User: What surface of this target, a DNA-binding protein from Phycisphaerae, does the antibody Fv cover?

Target: MIEENKKPLYLGAMARCLRVPATWLRAEADAGRIPHLRAGSALLFDPEVVERIVLDRLRESSTRTKGGDE

Starting design: VH: QVQLVQSGAEVKKPGSSVKVSCKASGGSISNYLLSWVRQAPGQGLEWMGGILPIFGTTNYAQKFQGRVTITADESTSTAYMELSSLRSEDTAVYYCAREGLLTITTSSGTTTDEGIWGQGTTVTVSS VL: QSALTQPASVSASPGQSITISCTGTSSDVVYMDYLSWYQQHPGKAPKLLIFDVSKRPSGVSHRFSGSKSGNTASLTISGLQAEDEADYYCASYGGDDALVFGTGTKVTVL

The two are predicted to dock like this:
Amino acid sequence: MIEENKKPLYLGAMARCLRVPATWLRAEADAGRIPHLRAGSALLFDPEVVERIVLDRLRESSTRTKGGDE
Amino acid sequence: QVQLVQSGAEVKKPGSSVKVSCKASGGSISNYLLSWVRQAPGQGLEWMGGILPIFGTTNYAQKFQGRVTITADESTSTAYMELSSLRSEDTAVYYCAREGLLTITTSSGTTTDEGIWGQGTTVTVSS
Amino acid sequence: QSALTQPASVSASPGQSITISCTGTSSDVVYMDYLSWYQQHPGKAPKLLIFDVSKRPSGVSHRFSGSKSGNTASLTISGLQAEDEADYYCASYGGDDALVFGTGTKVTVL
């Protein structure tokens, strides 16, 4: 049995953890930008992997904004 | 082939609980999403909740939150659904279904045996 | 709350083709790319006809086909036969982690 802090989250639960819309997370998964698991029509996500990806995007975006300053 | 065999019909009084079993023979439940779906007389299909036994992850329809408990015993390949505080509106046929194999791909080639359903369990709630 | 809307009934004569629509709501989008179709004869459990919009499990007739456009999936039954008289449901997960069934369509073979 997998420990609770390592278990995959369903789409809605993952989106709530990230505080993003579920439709956004779904679109990212469809585009291949966020990896996921599948069971039938359900999507599940590794929260450690997805959180790291989102944090990296925020860091990259913040760096670009700073670099654009005069 | 894989069959889902459910427990027999039940007649219950309002306010009581019912526990329906669903045993997989000829296959495993561990890596599959299992769902419980009910159908009241003359009505459509209504999802109640599901479980992914390998992770113990459950998910319940909002309508049944607080009244339904779904569990699985991997050693016997059996899932259970318990519905409490029964009312006449809970009179229905209750189905278990083995939906999809858990995979890391979106390819359909690994999911061809999804949609295996139990025969259904009639639960009648009457005073 | 996610919803999948289907016509209540569709009828046609043997040998004709019919199409059943299944439309999701825009604000609580059910994931249409993994949508399934089920057939249910009276007194029987549902049977999977189509998964992932357009794919047939082993043993399902090529007369059943599926497609989607935007937020609407379609099930087509070609060469309609008496045995196709049944209830049909679409289904997929929505963004609130619930499996959603369509409202159901009764197919009558005239």

Reply: It covers the strands and connecting loop from target L37 to L44, a patch around target Y10, and nearby helices. VH CDR-H3 runs along target L37 and R38, while VL reaches target R16, R26 and S41. The structures and binding effects here are all computed, not measured, and may be mistaken. Numbering is sequential along each chain, and binder residues always carry VH or VL.

User: What happens with VH F55E, VL Y34D and VL G95A?

Reply: The variant ranks far lower, so the starting sequence remains the working design. VL Y34 in CDR-L1 originally rests against target R26, R38, S41 and L43, and VH F55 against target I2 and P8, while VL G95 only grazes target G12. No reliable pose emerges. Trading two rings for acids plausibly costs packing.

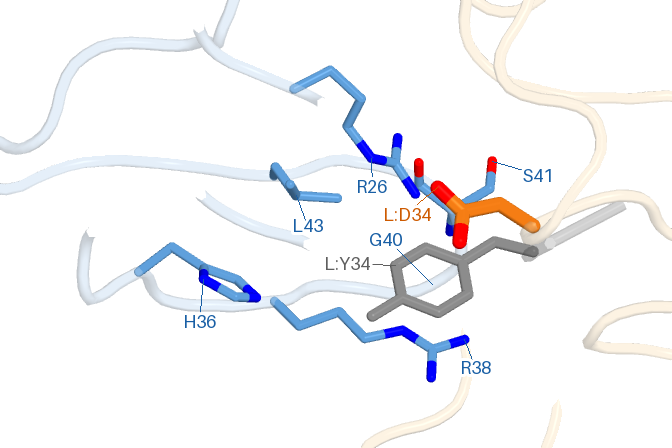
VL Y34D is overlaid on the earlier pose near target R26, R38, S41 and L43, with the old side chain gray, the new one orange and target residues blue. These views use one predicted model apiece and draw its polar contacts as dashes; only those that persist from model to model count as bonds in the text.

User: And VH L33W, VH I104L and VL D97W?

Reply: These are expected to hurt greatly. VL D97 in CDR-L3 normally forms a salt bridge with target R16 and hydrogen bonds to the backbone of target G12 and A13, a role tryptophan cannot copy. VH L33 and VH I104 contact target A39 and L37, respectively. The variant's placement is uncertain, and blame cannot be divided.

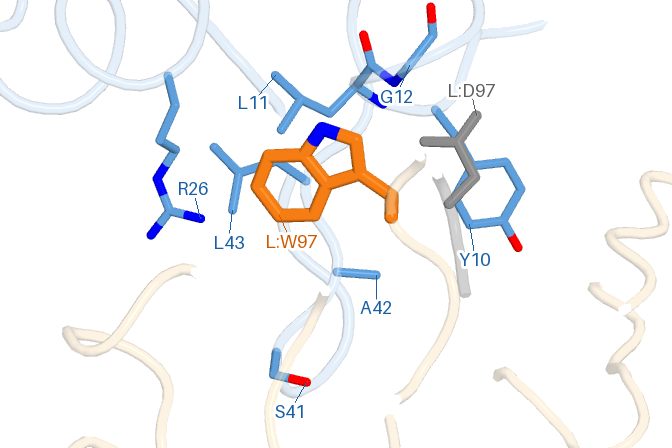
VL D97W is superimposed on the earlier pose beside target Y10, L11 and G12.

User: What does VH T57D do alone?

Reply: It ranks lower. The CDR-H2 threonine lies against target Y10, and the aspartate variant has no dependable pose. A charge may be costly to shield from water beside that ring.

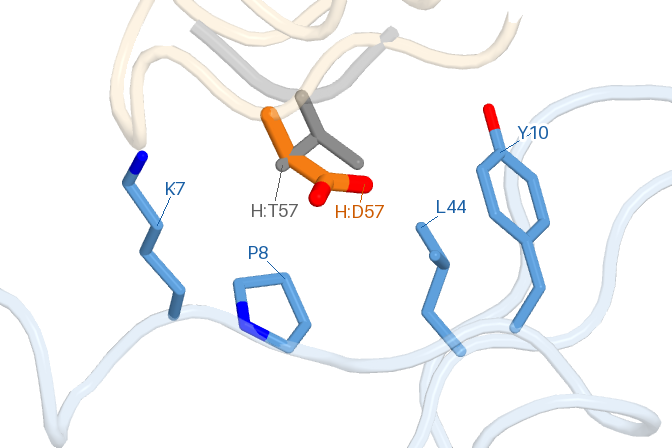
VH T57D appears with target K7, P8, Y10 and L44.

User: How about VH L101V with VL D52H?

Reply: The pair is expected to hurt. VH L101 only brushes target R38 through G40, but VL D52 in CDR-L2 makes a salt bridge with target R38. Histidine removes that negative charge, a possible explanation, though the new contacts are unresolved.

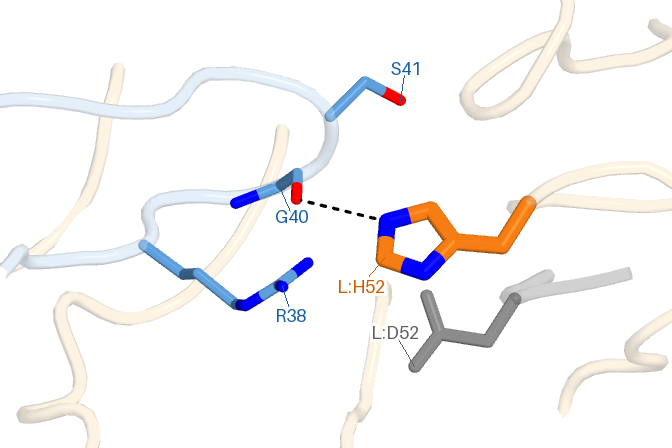
VL D52H is shown near target R38, G40 and S41.

User: What about VL Y34F and VL D97F?

Reply: This variant ranks much lower. VL F34 keeps a ring without the hydroxyl, while VL F97 lacks the carboxylate that engages target R16 and the nearby backbone. With no trustworthy pose, the cost of losing these polar groups is only an inference.

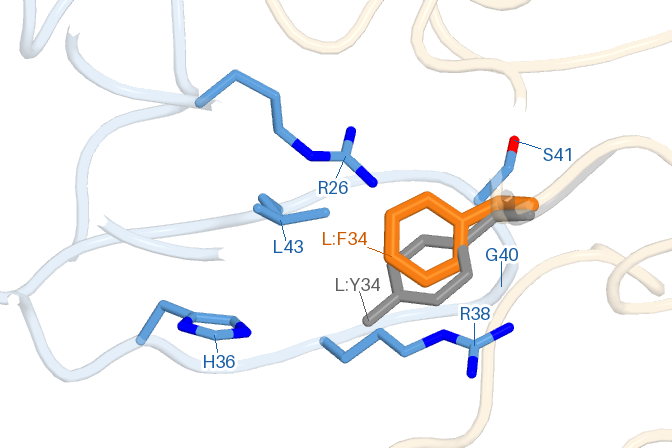
VL Y34F is laid onto the earlier pose among target R26, R38, S41 and L43.

User: And VH T105H?

Reply: It is expected to help, and the variant becomes the working design. The CDR-H3 threonine scarcely reaches target R38. Histidine packs against target H36 and R38, and its backbone hydrogen bonds to that of target H36. This extends the pairing between VH T103 and target R38, probably securing the loop along the strand.

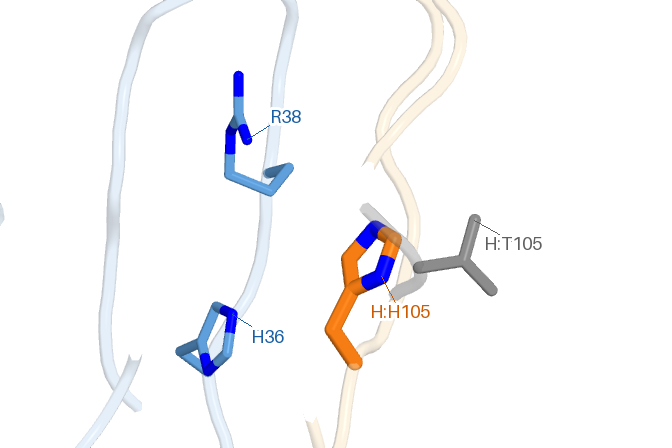
VH T105H is drawn with target H36 and R38.

User: What follows from VH L52S, VH T106I and VL D52N?

Reply: Together they rank far below the working design. VH L52 and VH T106 have only glancing contacts, with target L44 and G32 respectively. The variant cannot be placed reliably, but asparagine at VL 52 again removes the charge paired with target R38, which may contribute.

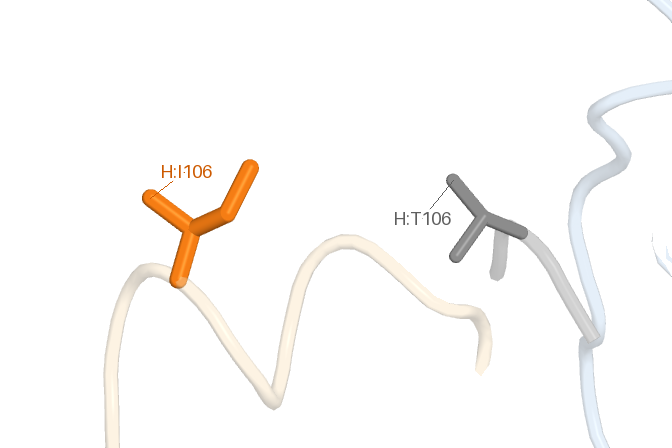
VH T106I is overlaid on the earlier pose, with no target residue close enough to draw.

User: How do VH T57Y and VH E99D fare?

Reply: They are expected to hurt substantially. VH T57 skims target K7, P8 and Y10, and VH E99 in CDR-H3 skims target A39 through A42. One side chain grows and the other shortens, but no clear pose results, and such light contacts do not explain the drop.

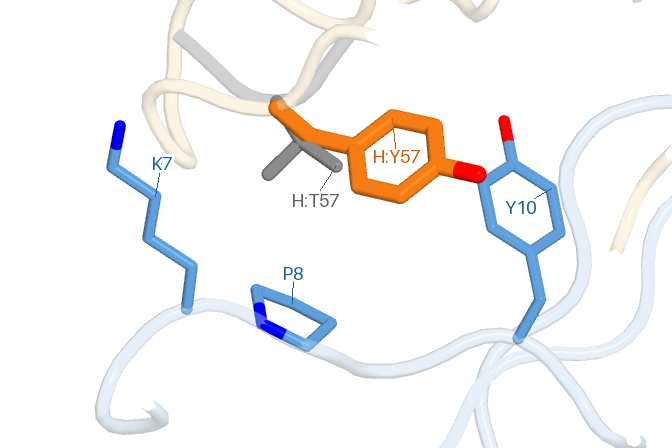
VH T57Y is superimposed on the earlier pose near target K7, P8 and Y10.

User: What about VH E99T, VH T110S and VL Y31K?

Reply: The combination ranks far lower. In CDR-L1, VL Y31 leans on target L11, whereas lysine meets target R26 and forms a salt bridge with target D30. Meanwhile, VL Y34 loses its hydrogen bond to target D30. VH 99 stays in marginal contact, and VH 110 has no stable partner either way. CDR-H2 gains packing on target Y10, L37 and L44, so added contacts need not mean a better design.

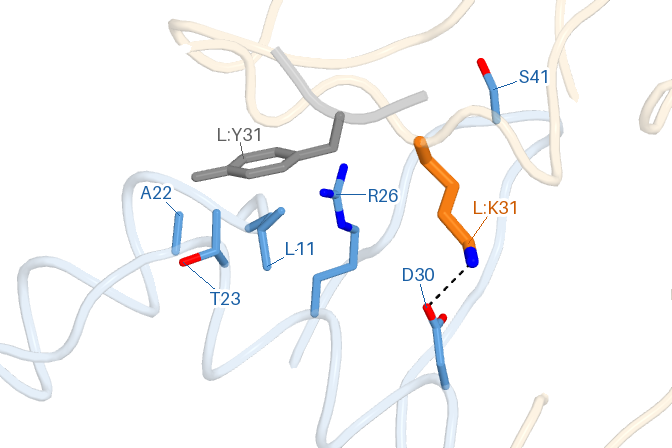
VL Y31K appears among target L11, R26 and D30.

User: And VH G100T, VH L101T and VH T110W?

Reply: These CDR-H3 substitutions are expected to hurt badly. Beforehand, VH G100 lightly touches target A39 and G40, VH L101 grazes target R38 and A39, and VH T110 makes no lasting contact. The new arrangement is uncertain. Replacing glycine might crowd the loop or restrict its backbone.

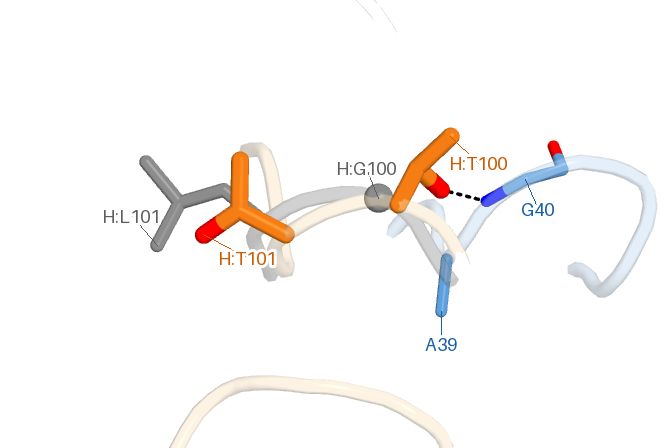
VH G100T and VH L101T are shown beside target A39 and G40.

User: What do VH T57E and VL D97F do?

Reply: They rank much lower. An acid replaces the threonine near target Y10, and VL 97 loses the group that bonds to target G12, A13 and R16. Either could matter, and there is no settled pose to distinguish them.

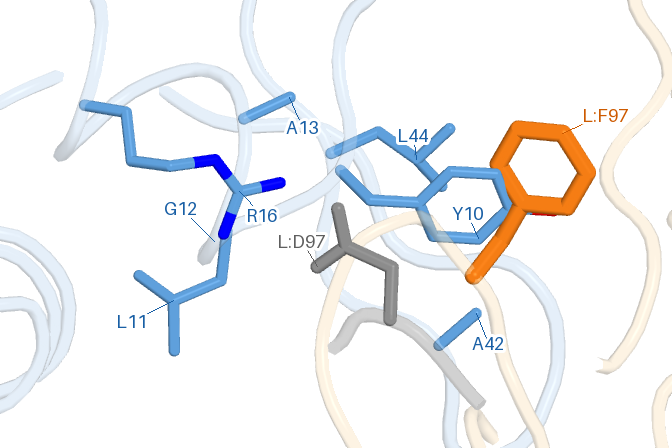
VL D97F is laid onto the earlier pose beside target G12, A13 and R16.

User: How about VL Y93I with VL D97I?

Reply: This CDR-L3 pair is expected to hurt severely. VL Y93 normally covers target S41 and A42. Isoleucine offers neither its flat ring nor the charge that VL D97 presents to target R16. Both losses are plausible causes, though the variant's contacts remain unknown.

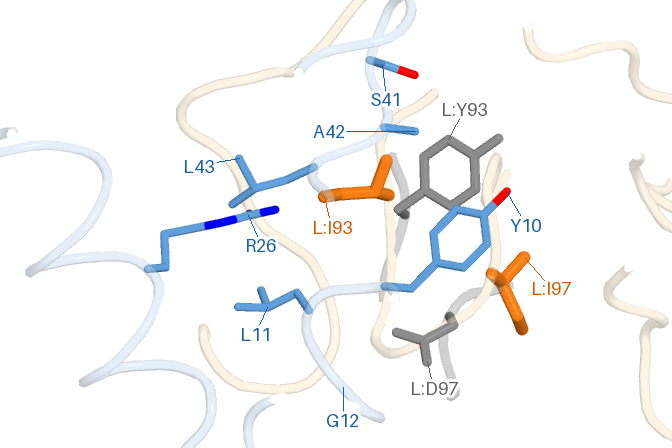
VL D97I and VL Y93I are overlaid on the earlier pose near target Y10, G12, S41 and A42.

User: And VH T103H with VL Y34W?

Reply: The ranking is about level, so neither is carried forward. VH H103 keeps the backbone pairing with target R38 and adds packing and another hydrogen bond there. VL W34 retains target R38 and L43 and gains target S41 and A42, but gives up target R26 and the bond to target D30. VL Y31 takes up that bond while leaving target L11. Gains and losses may cancel.

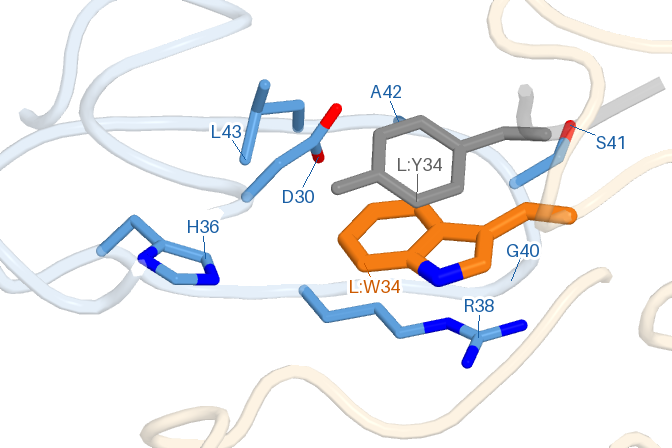
VL Y34W is drawn with target D30, R38, S41, A42 and L43.

User: What happens with VH F55Y, VH L101K and VH S107G?

Reply: The variant ranks higher, and all three enter the working design. VH Y55 rests on target P8 just as phenylalanine does. VH 101 still only brushes target R38 and A39, and VH 107 keeps a faint contact with target G32 while losing one with target H36. These nearly unchanged contacts do not explain the gain.

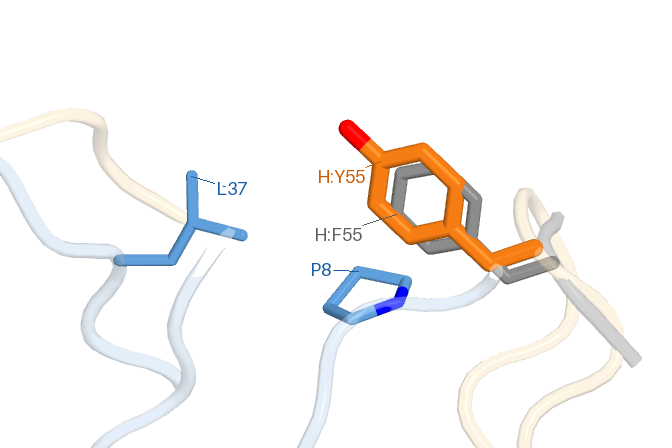
VH F55Y appears beside target P8 and L37.

User: What about VH T57F and VH T103W?

Reply: They are expected to hurt greatly. VH F57 turns light contact into packing on target K7 and Y10, and VH W103 keeps its backbone bond while also packing against target R38. The contacts leave the drop unexplained, although every variant replacing VH T57 so far ranks lower.

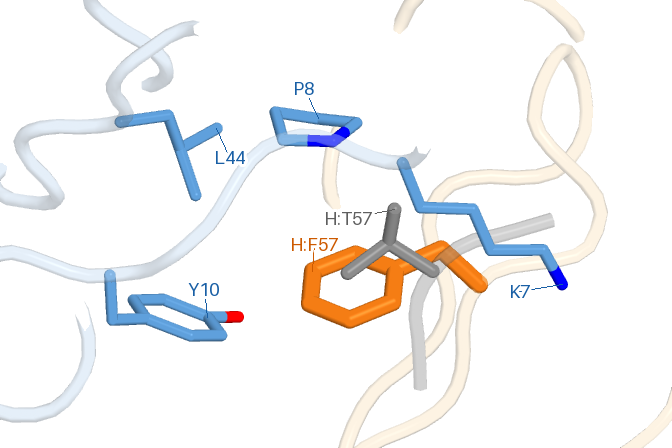
VH T57F is shown with target K7, P8, Y10 and L44.

User: And VH I104W with VL D33G?

Reply: This pair is expected to help and joins the working design. VH I104 packs only against target L37, while tryptophan spreads across target P35, L37 and D46. Glycine at VL 33 gives up a salt bridge with target R26 but removes an acid close to target D30. VL Y34 and VL S36 also gain hydrogen bonds to target S41. Broader packing, reduced repulsion or both may be responsible.

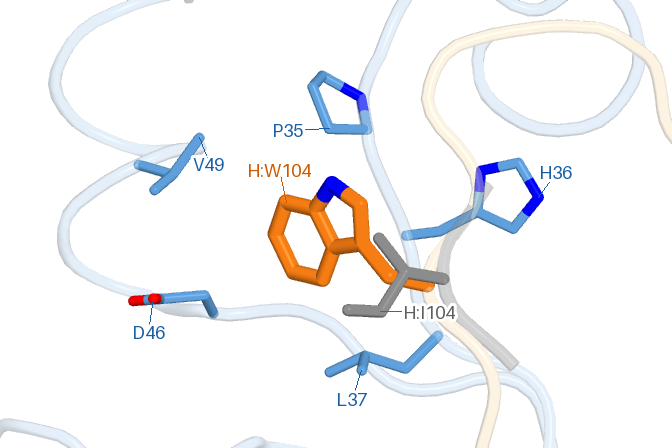
VH I104W is drawn with target P35, H36, L37, D46 and V49.

User: Which design ranks highest overall?

Reply: The one carrying VH F55Y, VH L101K, VH I104W, VH T105H, VH S107G and VL D33G. It ranks far above the start, with moderate confidence in its predicted interface.

Final design: VH: QVQLVQSGAEVKKPGSSVKVSCKASGGSISNYLLSWVRQAPGQGLEWMGGILPIYGTTNYAQKFQGRVTITADESTSTAYMELSSLRSEDTAVYYCAREGKLTWHTGSGTTTDEGIWGQGTTVTVSS VL: QSALTQPASVSASPGQSITISCTGTSSDVVYMGYLSWYQQHPGKAPKLLIFDVSKRPSGVSHRFSGSKSGNTASLTISGLQAEDEADYYCASYGGDDALVFGTGTKVTVL

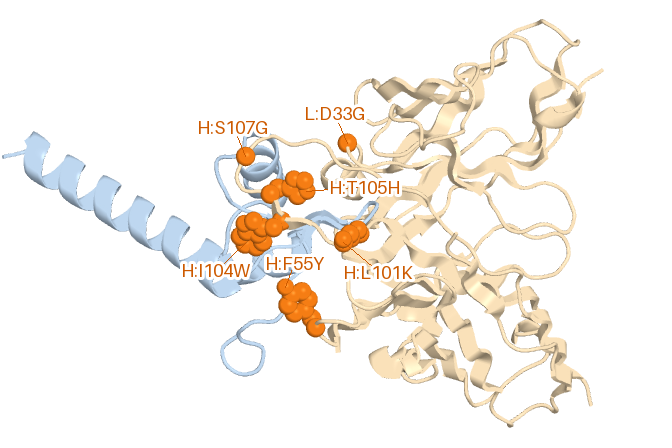
The whole final complex shows the target in pale blue and the binder in pale orange, with side chains that differ from the start as orange spheres.

User: What does this target want from a binder?

Reply: The predictions favor a CDR-H3 that pairs its backbone with target H36 and R38 through VH 105 and VH 103. Histidine at VH 105 is the only individually isolated gain. A broad ring at VH 104 over target P35 and L37, tyrosine at VH 55 against target P8, and glycine replacing the VL 33 acid near target D30 are favored within combinations.

They also favor keeping VL D52 opposite target R38, VL D97 opposite target R16, and aromatic side chains at VL 31, VL 34 and VL 93 around target L11 and S41 through L43. Small VH T57 and VH G100 appear worth retaining, as does VH E99, which ends up bonded to the backbone of target S41. The changes to avoid are neutralizing the paired acids, replacing those rings with nonaromatic side chains, and putting an acid or bulky ring at VH 57, though most of that evidence comes from combined substitutions.